Variants of a nanobody against a DUF3833 protein

The target is a DUF3833 domain-containing protein from Alphaproteobacteria.

Target sequence: MKVERYKKNKPHLDLEKFFSGNITAWGLFEDPFGFVRKRFSCIIKGSWDKKFNTLNIKEDFIYDDGIQETRNWKLIKVSDNRYEGLTDNVIGKAIGYTSGNTFNWKYTFELSLFGRKTRVNFDDWMYLQNNEVIINKAIMRKFGIKLGTVILFYKKN

Starting nanobody, numbered sequentially rather than by an antibody scheme: QLQLVESGGGLVQPGGSLRLSCAASGFTLIEVFNAWVRQPHGKGLEYIATIYGFGTFTWYSDSVKGRFTISRDNAKNTLYLQMNSLKPEDTAMYYCAKTDLHPYHKGPKIYKGQGTQVTVSS

Here is the predicted structure of the unmutated complex.
């Protein structure tokens, strides 16, 4: 797996450790030509249920044009380095792996485009910088063609 | 400030052809999803064709596939719909539309113009 190339990087990323509590994030969406088309913020509240190895994350997005969205993830930690996530509009399970300071997952997101359901693919990477900061880069594709890149900065409160 | 202005509609006989144009201002068409949607009188919107990127992604509804062609002139920032083999059931108001991608949003915001009427009648 490509994520394994970062296995010696520190600090080690445990999603339940970072995402437990309150997080503020700031992001941008860059189109395929390198132009920033959207800026947004996200308020994140997460809770870890050790009894069921389940991380619940609520994300409240606010975009620079006033549009809002809420996303709720339920992640199950199935091994020391593997997570399986469910959220609205993701087809099946999102399967992801940690290694060193890094987490990667790929998933298919179904959105309404001009009144029709359309599937786009995310290749989503998180890089823990210290115990309070993640830099996140995700690439959106349709049929292998890049639609744009998302860059996010996460800060634990 | 953002505008989409459709033109090229009119009255045409069954079997005929028509080319619709959509002039865009305030944004660049190649950087977003572009679509043609239509609304027959008294009915809902029907999404019929889309284009994205350098034209490498296109999609057509089954009702128009093989008869209609979406295209774009990037230098003129203009979207086109070539409609061939027209049928009475193609009679509708035709709108040019675009959507911005809002990452993680389930239903991106849709902008459309005022439309141009196409009437297919003997």
């Amino acid at each position: 797996m490509k994520v394994e190339r970062y296995k010696k990087n520190k600090p080690h990323l445990d999603l339940e450790k970072f995402f437990s509590g309150n997080i503020t994030a700031w992001g941008l969406f860059e189109d395929p030509f390198g132009f920033v088309r959207k800026r947004f913020s996200c308020i994140i509240k997460g809770s870890w249920d050790k009894k069921f190895n389940t991380l619940n994350i609520k994300e409240d997005f606010i975009y620079d044009d006033g549009i809002q969205e809420t996303r709720n993830w339920k992640l199950i930690k199935v091994s020391d380095n593997r997570y399986e996530g469910l959220t609205d509009n993701v087809i099946g399970k999102a399967i992801g792996y940690t290694s060193g300071n890094t987490f990667n997952w790929k998933y298919t997101f179904e959105l309404s485009l001009f009144g029709r359901k359309t599937r786009v693919n995310f290749d989503d990477w998180m890089y823990l910088q210290n115990n309070e900061v993640i830099i996140n880069k995700a690439i959106m594709r349709k049929f292998g063609i890049k639609l744009g890149t998302v860059i996010l900065f996460y800060k634990k409160n | 400030q953002l505008q989409l202005v459709e033109s090229g509609g009119g009255l045409v006989q069954p079997g005929g052809s028509l080319r619709l144009s959509c002039a865009a201002s305030g944004f660049t068409l190649i950087e977003v999803f572009n679509a043609w949607v239509r609304q027959p009188h008294g009915k809902g919107l029907e999404y019929i064709a889309t284009i994205y990127g350098f034209g490498t992604f296109t999609w057509y509804s089954d009702s128009v596939k093989g008869r209609f062609t979406i295209s774009r002139d990037n230098a003129k920032n203009t979207l086109y719909l070539q409609m061939n083999s027209l049928k009475p059931e193609d009679t509708a108001m035709y709108y040019c539309a675009k959507t911005d991608l809002h990452p993680y949003h389930k239903g991106p915001k849709i902008y459309k113009g005022q439309g141009t009427q196409v009437t297919v009648s003997s």

Nothing here was measured; all structures and binding effects are computed predictions.

Predicted binding of the target after Y52K+P108L deteriorates sharply. In the starting binder, the first incumbent, Tyr52 lies against target Leu147 and hydrogen-bonds to its backbone, while Pro108 rests on target Leu111. The mutant has no reliable pose. A charge beside a leucine or the loss of proline's rigidity could each be responsible.

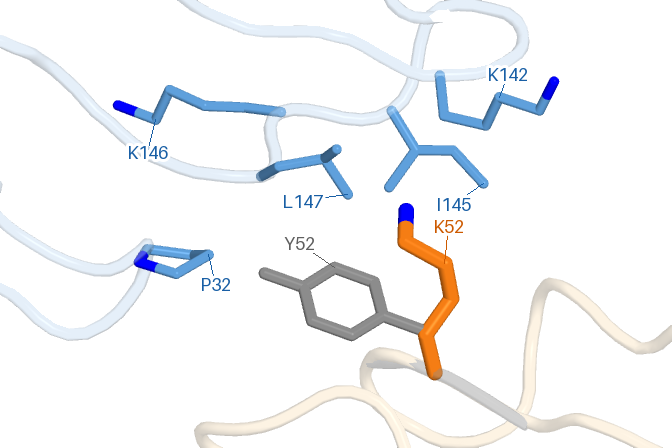
Y52K laid onto the earlier pose near target Pro32 and Leu147, with the old side chain gray, the new one orange and target residues blue. Here and below, any dashes link polar atoms that lie close in one sampled model; only those that persist from model to model count as bonds in the text.

After W59Y+G107K, the predicted affinity is higher, and this mutant becomes the incumbent. Binder Trp59 leans on target Arg116, whereas Tyr59 meets target Lys142 and Phe143, hydrogen-bonding to the lysine. Binder position 107 only grazes target Ser112 either way, but neighboring binder Lys106 gains contact with target Phe109 and a hydrogen bond to the backbone of target Thr70. These gains may outweigh the hydrogen bond lost by binder Tyr52.

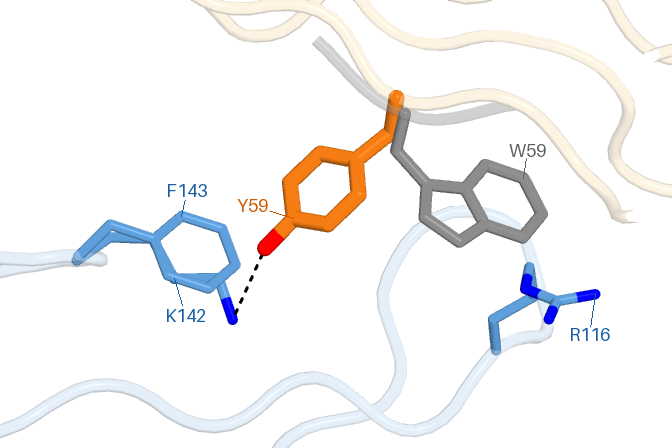
W59Y with target Arg116, Lys142 and Phe143.

With F54P+Y59W, predicted binding goes up, and both replacements are carried forward. Binder Phe54 touches target Phe33, while the compact Pro54 ring also meets target Pro32. The restored Trp59 returns to target Arg116, and binder Tyr52 regains its hydrogen bond and reaches target Pro32. Proline may fit this target loop more closely, though its effect is not isolated.

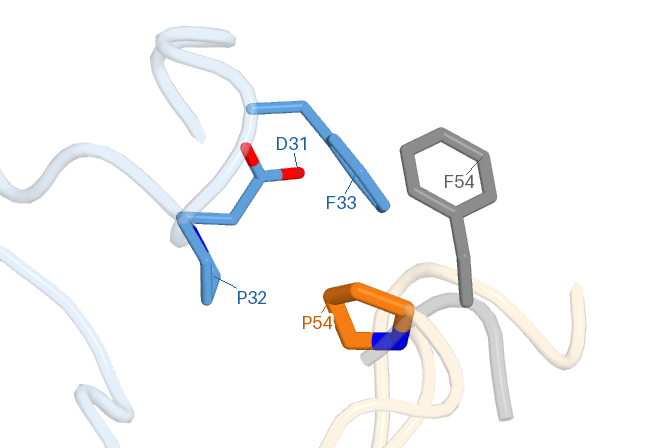
F54P near target Asp31, Pro32 and Phe33, with the old binder laid onto the new pose.

The outcome of P54G+Y104P is a strongly destabilized modelled complex. Binder Tyr104 normally sits among target Phe40, Phe61, Arg71, Phe122 and Val150, a largely hydrophobic pocket that proline probably cannot fill. Glycine also removes the ring facing target Pro32 and Phe33. The mutant cannot be placed with confidence.

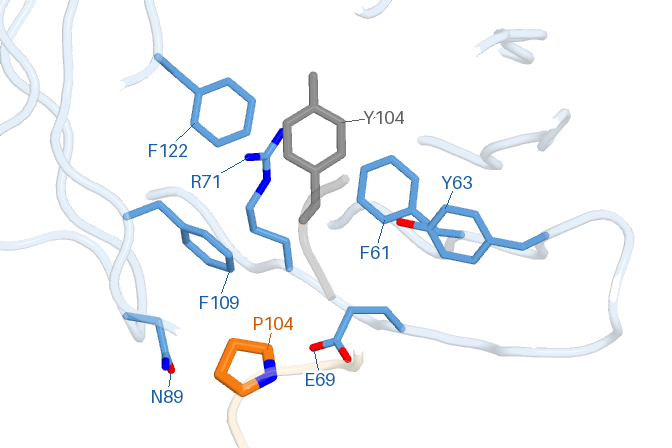
Y104P laid onto the earlier pose near target Phe61, Arg71 and Phe122.

Within the binder, K98M+T99L decreases the predicted affinity. Lys98 only brushes target Phe114, and Met98 makes no lasting contact. Thr99 touches target Leu113 and Phe114, but Leu99 keeps only Leu113. Binder Phe33 and Ala35 also lose target Phe114 while binder Val37 picks it up, suggesting that this ring is displaced from its seat.

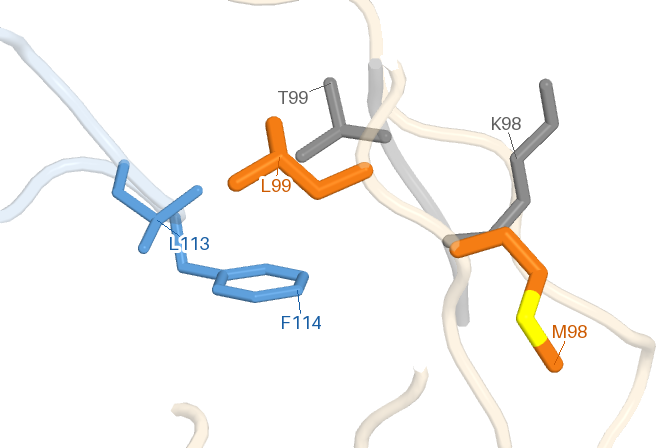
T99L and K98M with target Leu113 and Phe114.

The effect of E31D+Y104L on predicted binding is severely detrimental, and the pose becomes uncertain. Binder Glu31 forms a salt bridge with target Arg37, which the shorter aspartate may struggle to reach. Leucine at binder position 104 is hydrophobic but offers no aromatic ring to the pocket's phenylalanines.

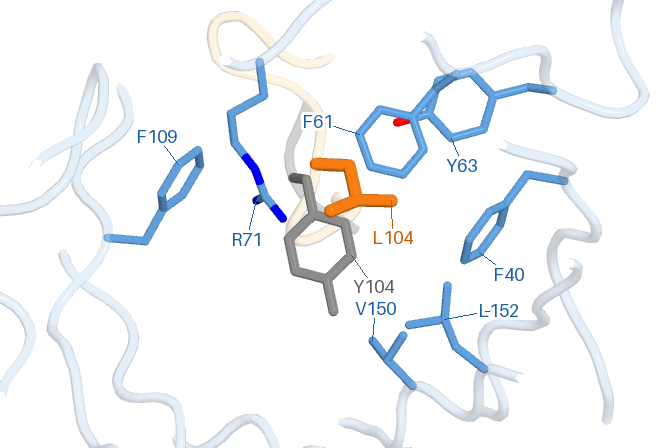
Y104L with target Phe40, Phe61, Arg71 and Val150.

Predicted binding after A35V+K98L deteriorates. Binder Val35 contacts target Phe114 as alanine does, and binder Leu98 stays as marginal to it as lysine. The contacts do not explain the decline, though K98M+T99L also removes binder Lys98.

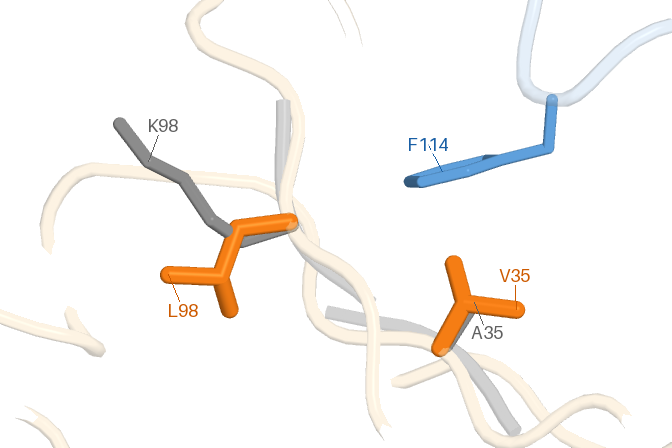
A35V and K98L with target Phe114.

After E31N+L101D, the computed affinity is far lower, with no dependable pose. Neutral asparagine cannot keep the salt bridge to target Arg37. Binder Leu101 lies against target Phe29 and Met140, a nonpolar patch where aspartate would probably pay heavily for shedding its water.

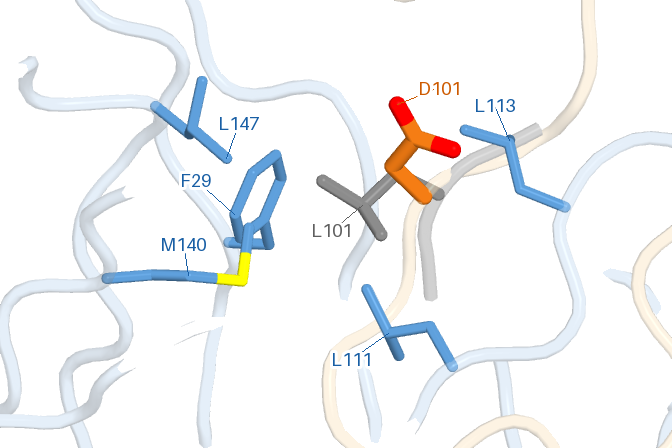
L101D with target Phe29, Met140 and Leu147.

With Y52F+L101D, predicted binding goes down steeply, and again the binder cannot be reliably placed. Phenylalanine lacks the hydroxyl that lets binder Tyr52 bond to the backbone of target Leu147. Both mutants with Asp101 fare badly, which suggests that a negative charge there is costly, although neither tests it alone.

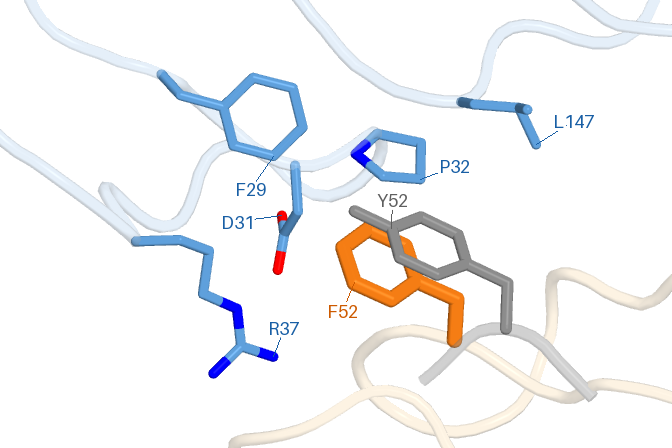
Y52F with target Asp31, Pro32 and Leu147.

The outcome of N34T+F57L+H102Y is a much more stable modelled complex, and all three replacements enter the incumbent. Binder Tyr102 keeps histidine's contacts with target Lys38, Tyr63, Asp65 and Ile67, including the hydrogen bond to Asp65. Binder Leu57 meets target Lys142 and Phe143 as phenylalanine does, and binder Trp59 leaves target Arg116 to join it. Binder position 34 remains peripheral. Tyrosine's larger ring may cover its site more fully, but such similar contacts do not reveal which replacement matters most.

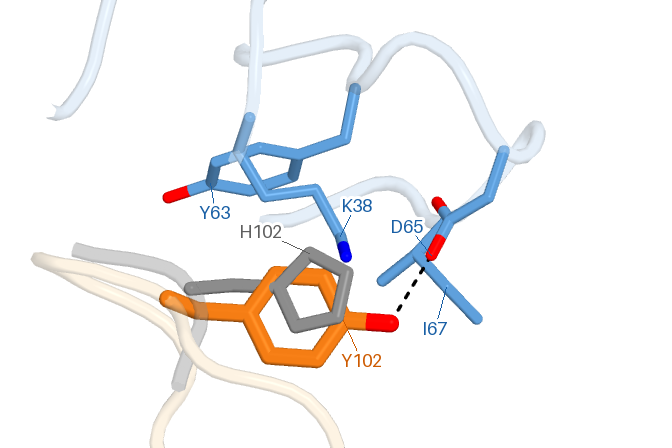
H102Y with target Lys38, Tyr63, Asp65 and Ile67.

Within the binder, Y52I+W59H+I110V greatly decreases the predicted affinity. Ile52 loses target Pro32 and the backbone hydrogen bond, and only skims target Leu147. Binder Trp59 spans target Thr118, Lys142 and Phe143, whereas His59 keeps just Phe143. Binder Val110 still meets target Phe114. All three side chains shrink, probably leaving the interface underfilled.

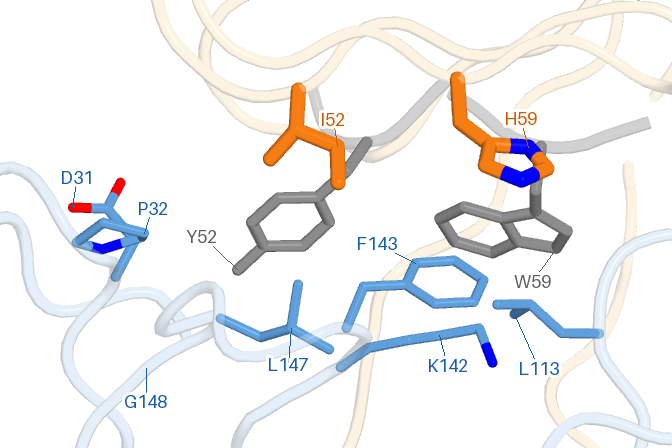
Y52I and W59H with target Pro32, Lys142, Phe143 and Leu147.

The effect of G55Y+P108D on predicted binding is detrimental. Binder Tyr55 reaches target Pro32 and Ile145, where glycine makes almost no contact. Binder Asp108 gives up proline's contact with target Leu111 for Ser112 and Leu113, hydrogen-bonding to target Ser112 and the Phe114 backbone. More contacts need not mean a better interface: these bonds may not repay the cost of partly burying a charge and loosening the loop.

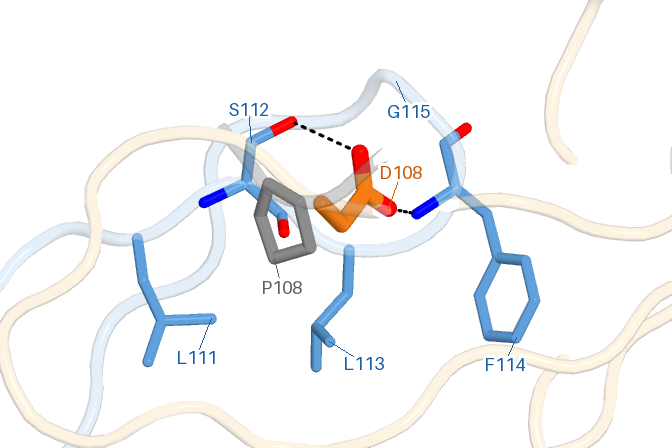
P108D with target Leu111, Ser112, Leu113 and Phe114.

Predicted binding after Y104F+H105S+K106G deteriorates greatly. Binder Phe104 stays in the pocket but loses target Phe40, and binder Ser105 keeps a hydrogen bond to target Glu69 but loses target Ile67. Binder Lys106 forms a salt bridge with Glu69, bonds to the backbone of target Thr70 and lies along target Asn89 and Phe109. Glycine retains only its main-chain bond to target Ser112, so the missing lysine is a plausible major cause.

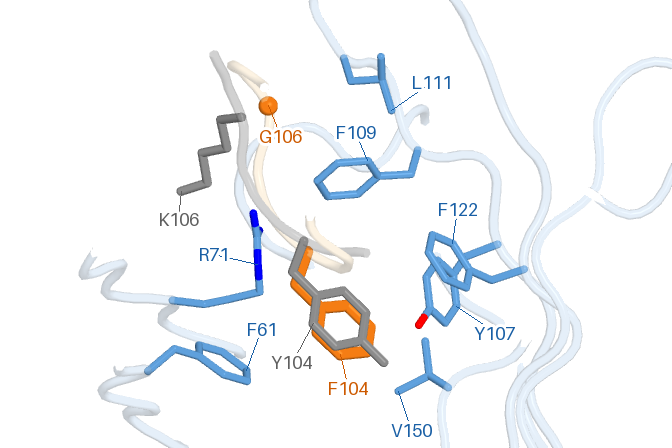
Y104F and K106G with target Phe61, Arg71, Phe109 and Phe122.

After Y52I+P103G+K106G, the expected affinity is far lower, and no trustworthy pose emerges. Besides losing the Tyr52 and Lys106 side chains, the binder gives up Pro103, which nestles against target Phe29, Phe40, Tyr63 and Val150. Two new glycines may also make this binding loop too flexible.

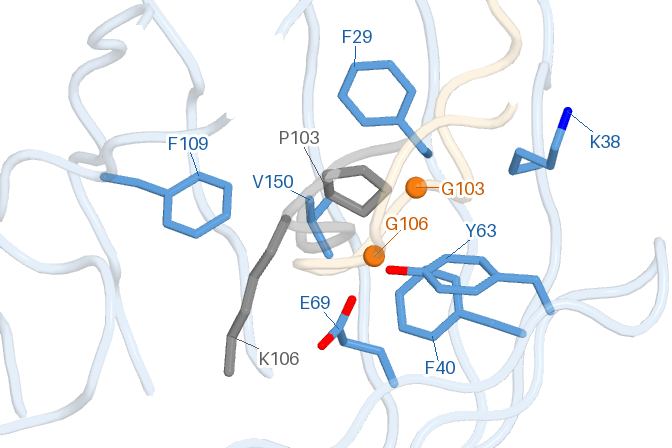
K106G and P103G laid onto the earlier pose near target Phe29, Phe40, Glu69 and Phe109.

With Y52G+D100K+K107N, predicted binding drops sharply. Binder Gly52 has no consistent target contact. Binder Asp100 forms a salt bridge with target Lys38, so Lys100 puts like charges together, probably turning attraction into repulsion. Binder Asn107 adds a hydrogen bond to target Ser112, apparently too little to compensate.

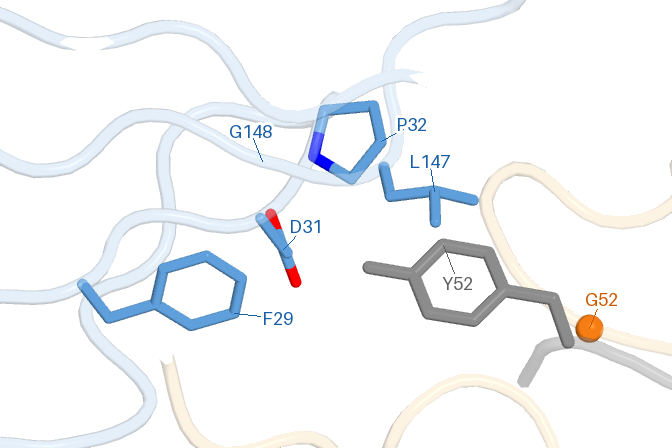
Y52G with target Asp31, Pro32 and Leu147.

The outcome of Y52I+P103H is a heavily destabilized modelled complex with an uncertain pose. Isoleucine again removes the ring and hydroxyl of binder Tyr52. Histidine is larger and more polar than proline, and may fit poorly against target Phe29, Phe40 and Val150.

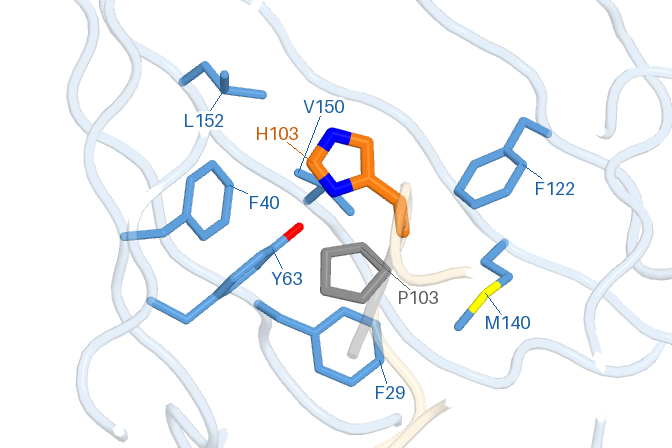
P103H with target Phe29, Phe40, Tyr63 and Val150.

Within the binder, G55A+Y104F leaves the predicted affinity about the same, and the incumbent stays. Ala55 only grazes target Ile145 and Lys146. Binder Phe104 keeps tyrosine's contacts with target Phe40, Phe61, Arg71, Phe122 and Val150, suggesting that the pocket depends on the ring rather than its hydroxyl. This also points to the other replacements as the trouble in Y104F+H105S+K106G.

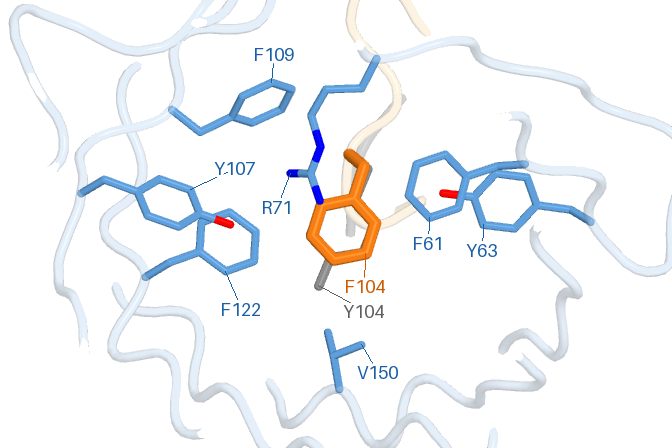
Y104F with target Phe61, Arg71, Phe122 and Val150.

The effect of Y52F+Y102W on predicted binding is strongly detrimental. Binder Phe52 still meets target Pro32 and Leu147 but loses the backbone hydrogen bond. Binder Trp102 leaves target Asp65 and Ile67, hydrogen-bonds to target Tyr63 and reaches target Phe29, Phe40 and Val150. That is where binder Pro103 sits in the incumbent, so the bulkier ring may push the loop out of place.

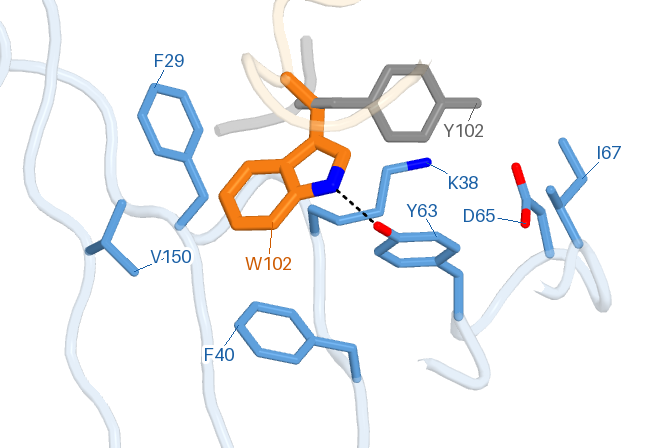
Y102W with target Phe29, Lys38, Phe40, Tyr63 and Asp65.

The best design overall carries N34T+F54P+F57L+H102Y+G107K. It is predicted to bind far better than the starting nanobody, and its interface is modelled with confidence.

Final sequence: QLQLVESGGGLVQPGGSLRLSCAASGFTLIEVFTAWVRQPHGKGLEYIATIYGPGTLTWYSDSVKGRFTISRDNAKNTLYLQMNSLKPEDTAMYYCAKTDLYPYHKKPKIYKGQGTQVTVSS

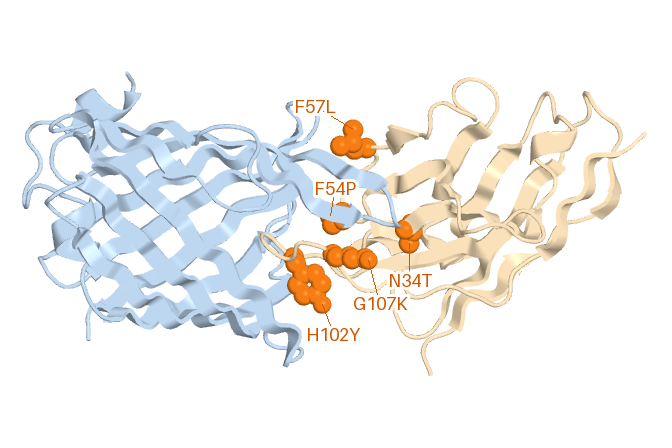
The whole final complex, with the target pale blue, the binder pale orange and side chains that differ from the start as orange spheres.

Against this target, the predictions favor an interface carried by binder positions 100 to 106. They favor an acid at 100 facing target Lys38, a nonpolar side chain at 101, tyrosine at 102 bonding to target Asp65, and proline at 103. Position 104 appears to need an aromatic ring, either tyrosine or phenylalanine, and 106 a lysine reaching target Glu69.

Around that loop, the predictions favor binder Tyr52 bonding to the backbone of target Leu147, binder Glu31 paired with target Arg37, proline at 54, and leucine at 57 with tryptophan at 59 against target Lys142 and Phe143. They also favor preserving the seat for target Phe114 among binder Phe33, Ala35 and Thr99. They disfavor aspartate at 101 or 108, charge reversal at 100, extra bulk at 99 or 103, tryptophan at 102, and glycine in place of well-engaged side chains. Because every mutant combines replacements, these preferences for single positions remain inferences.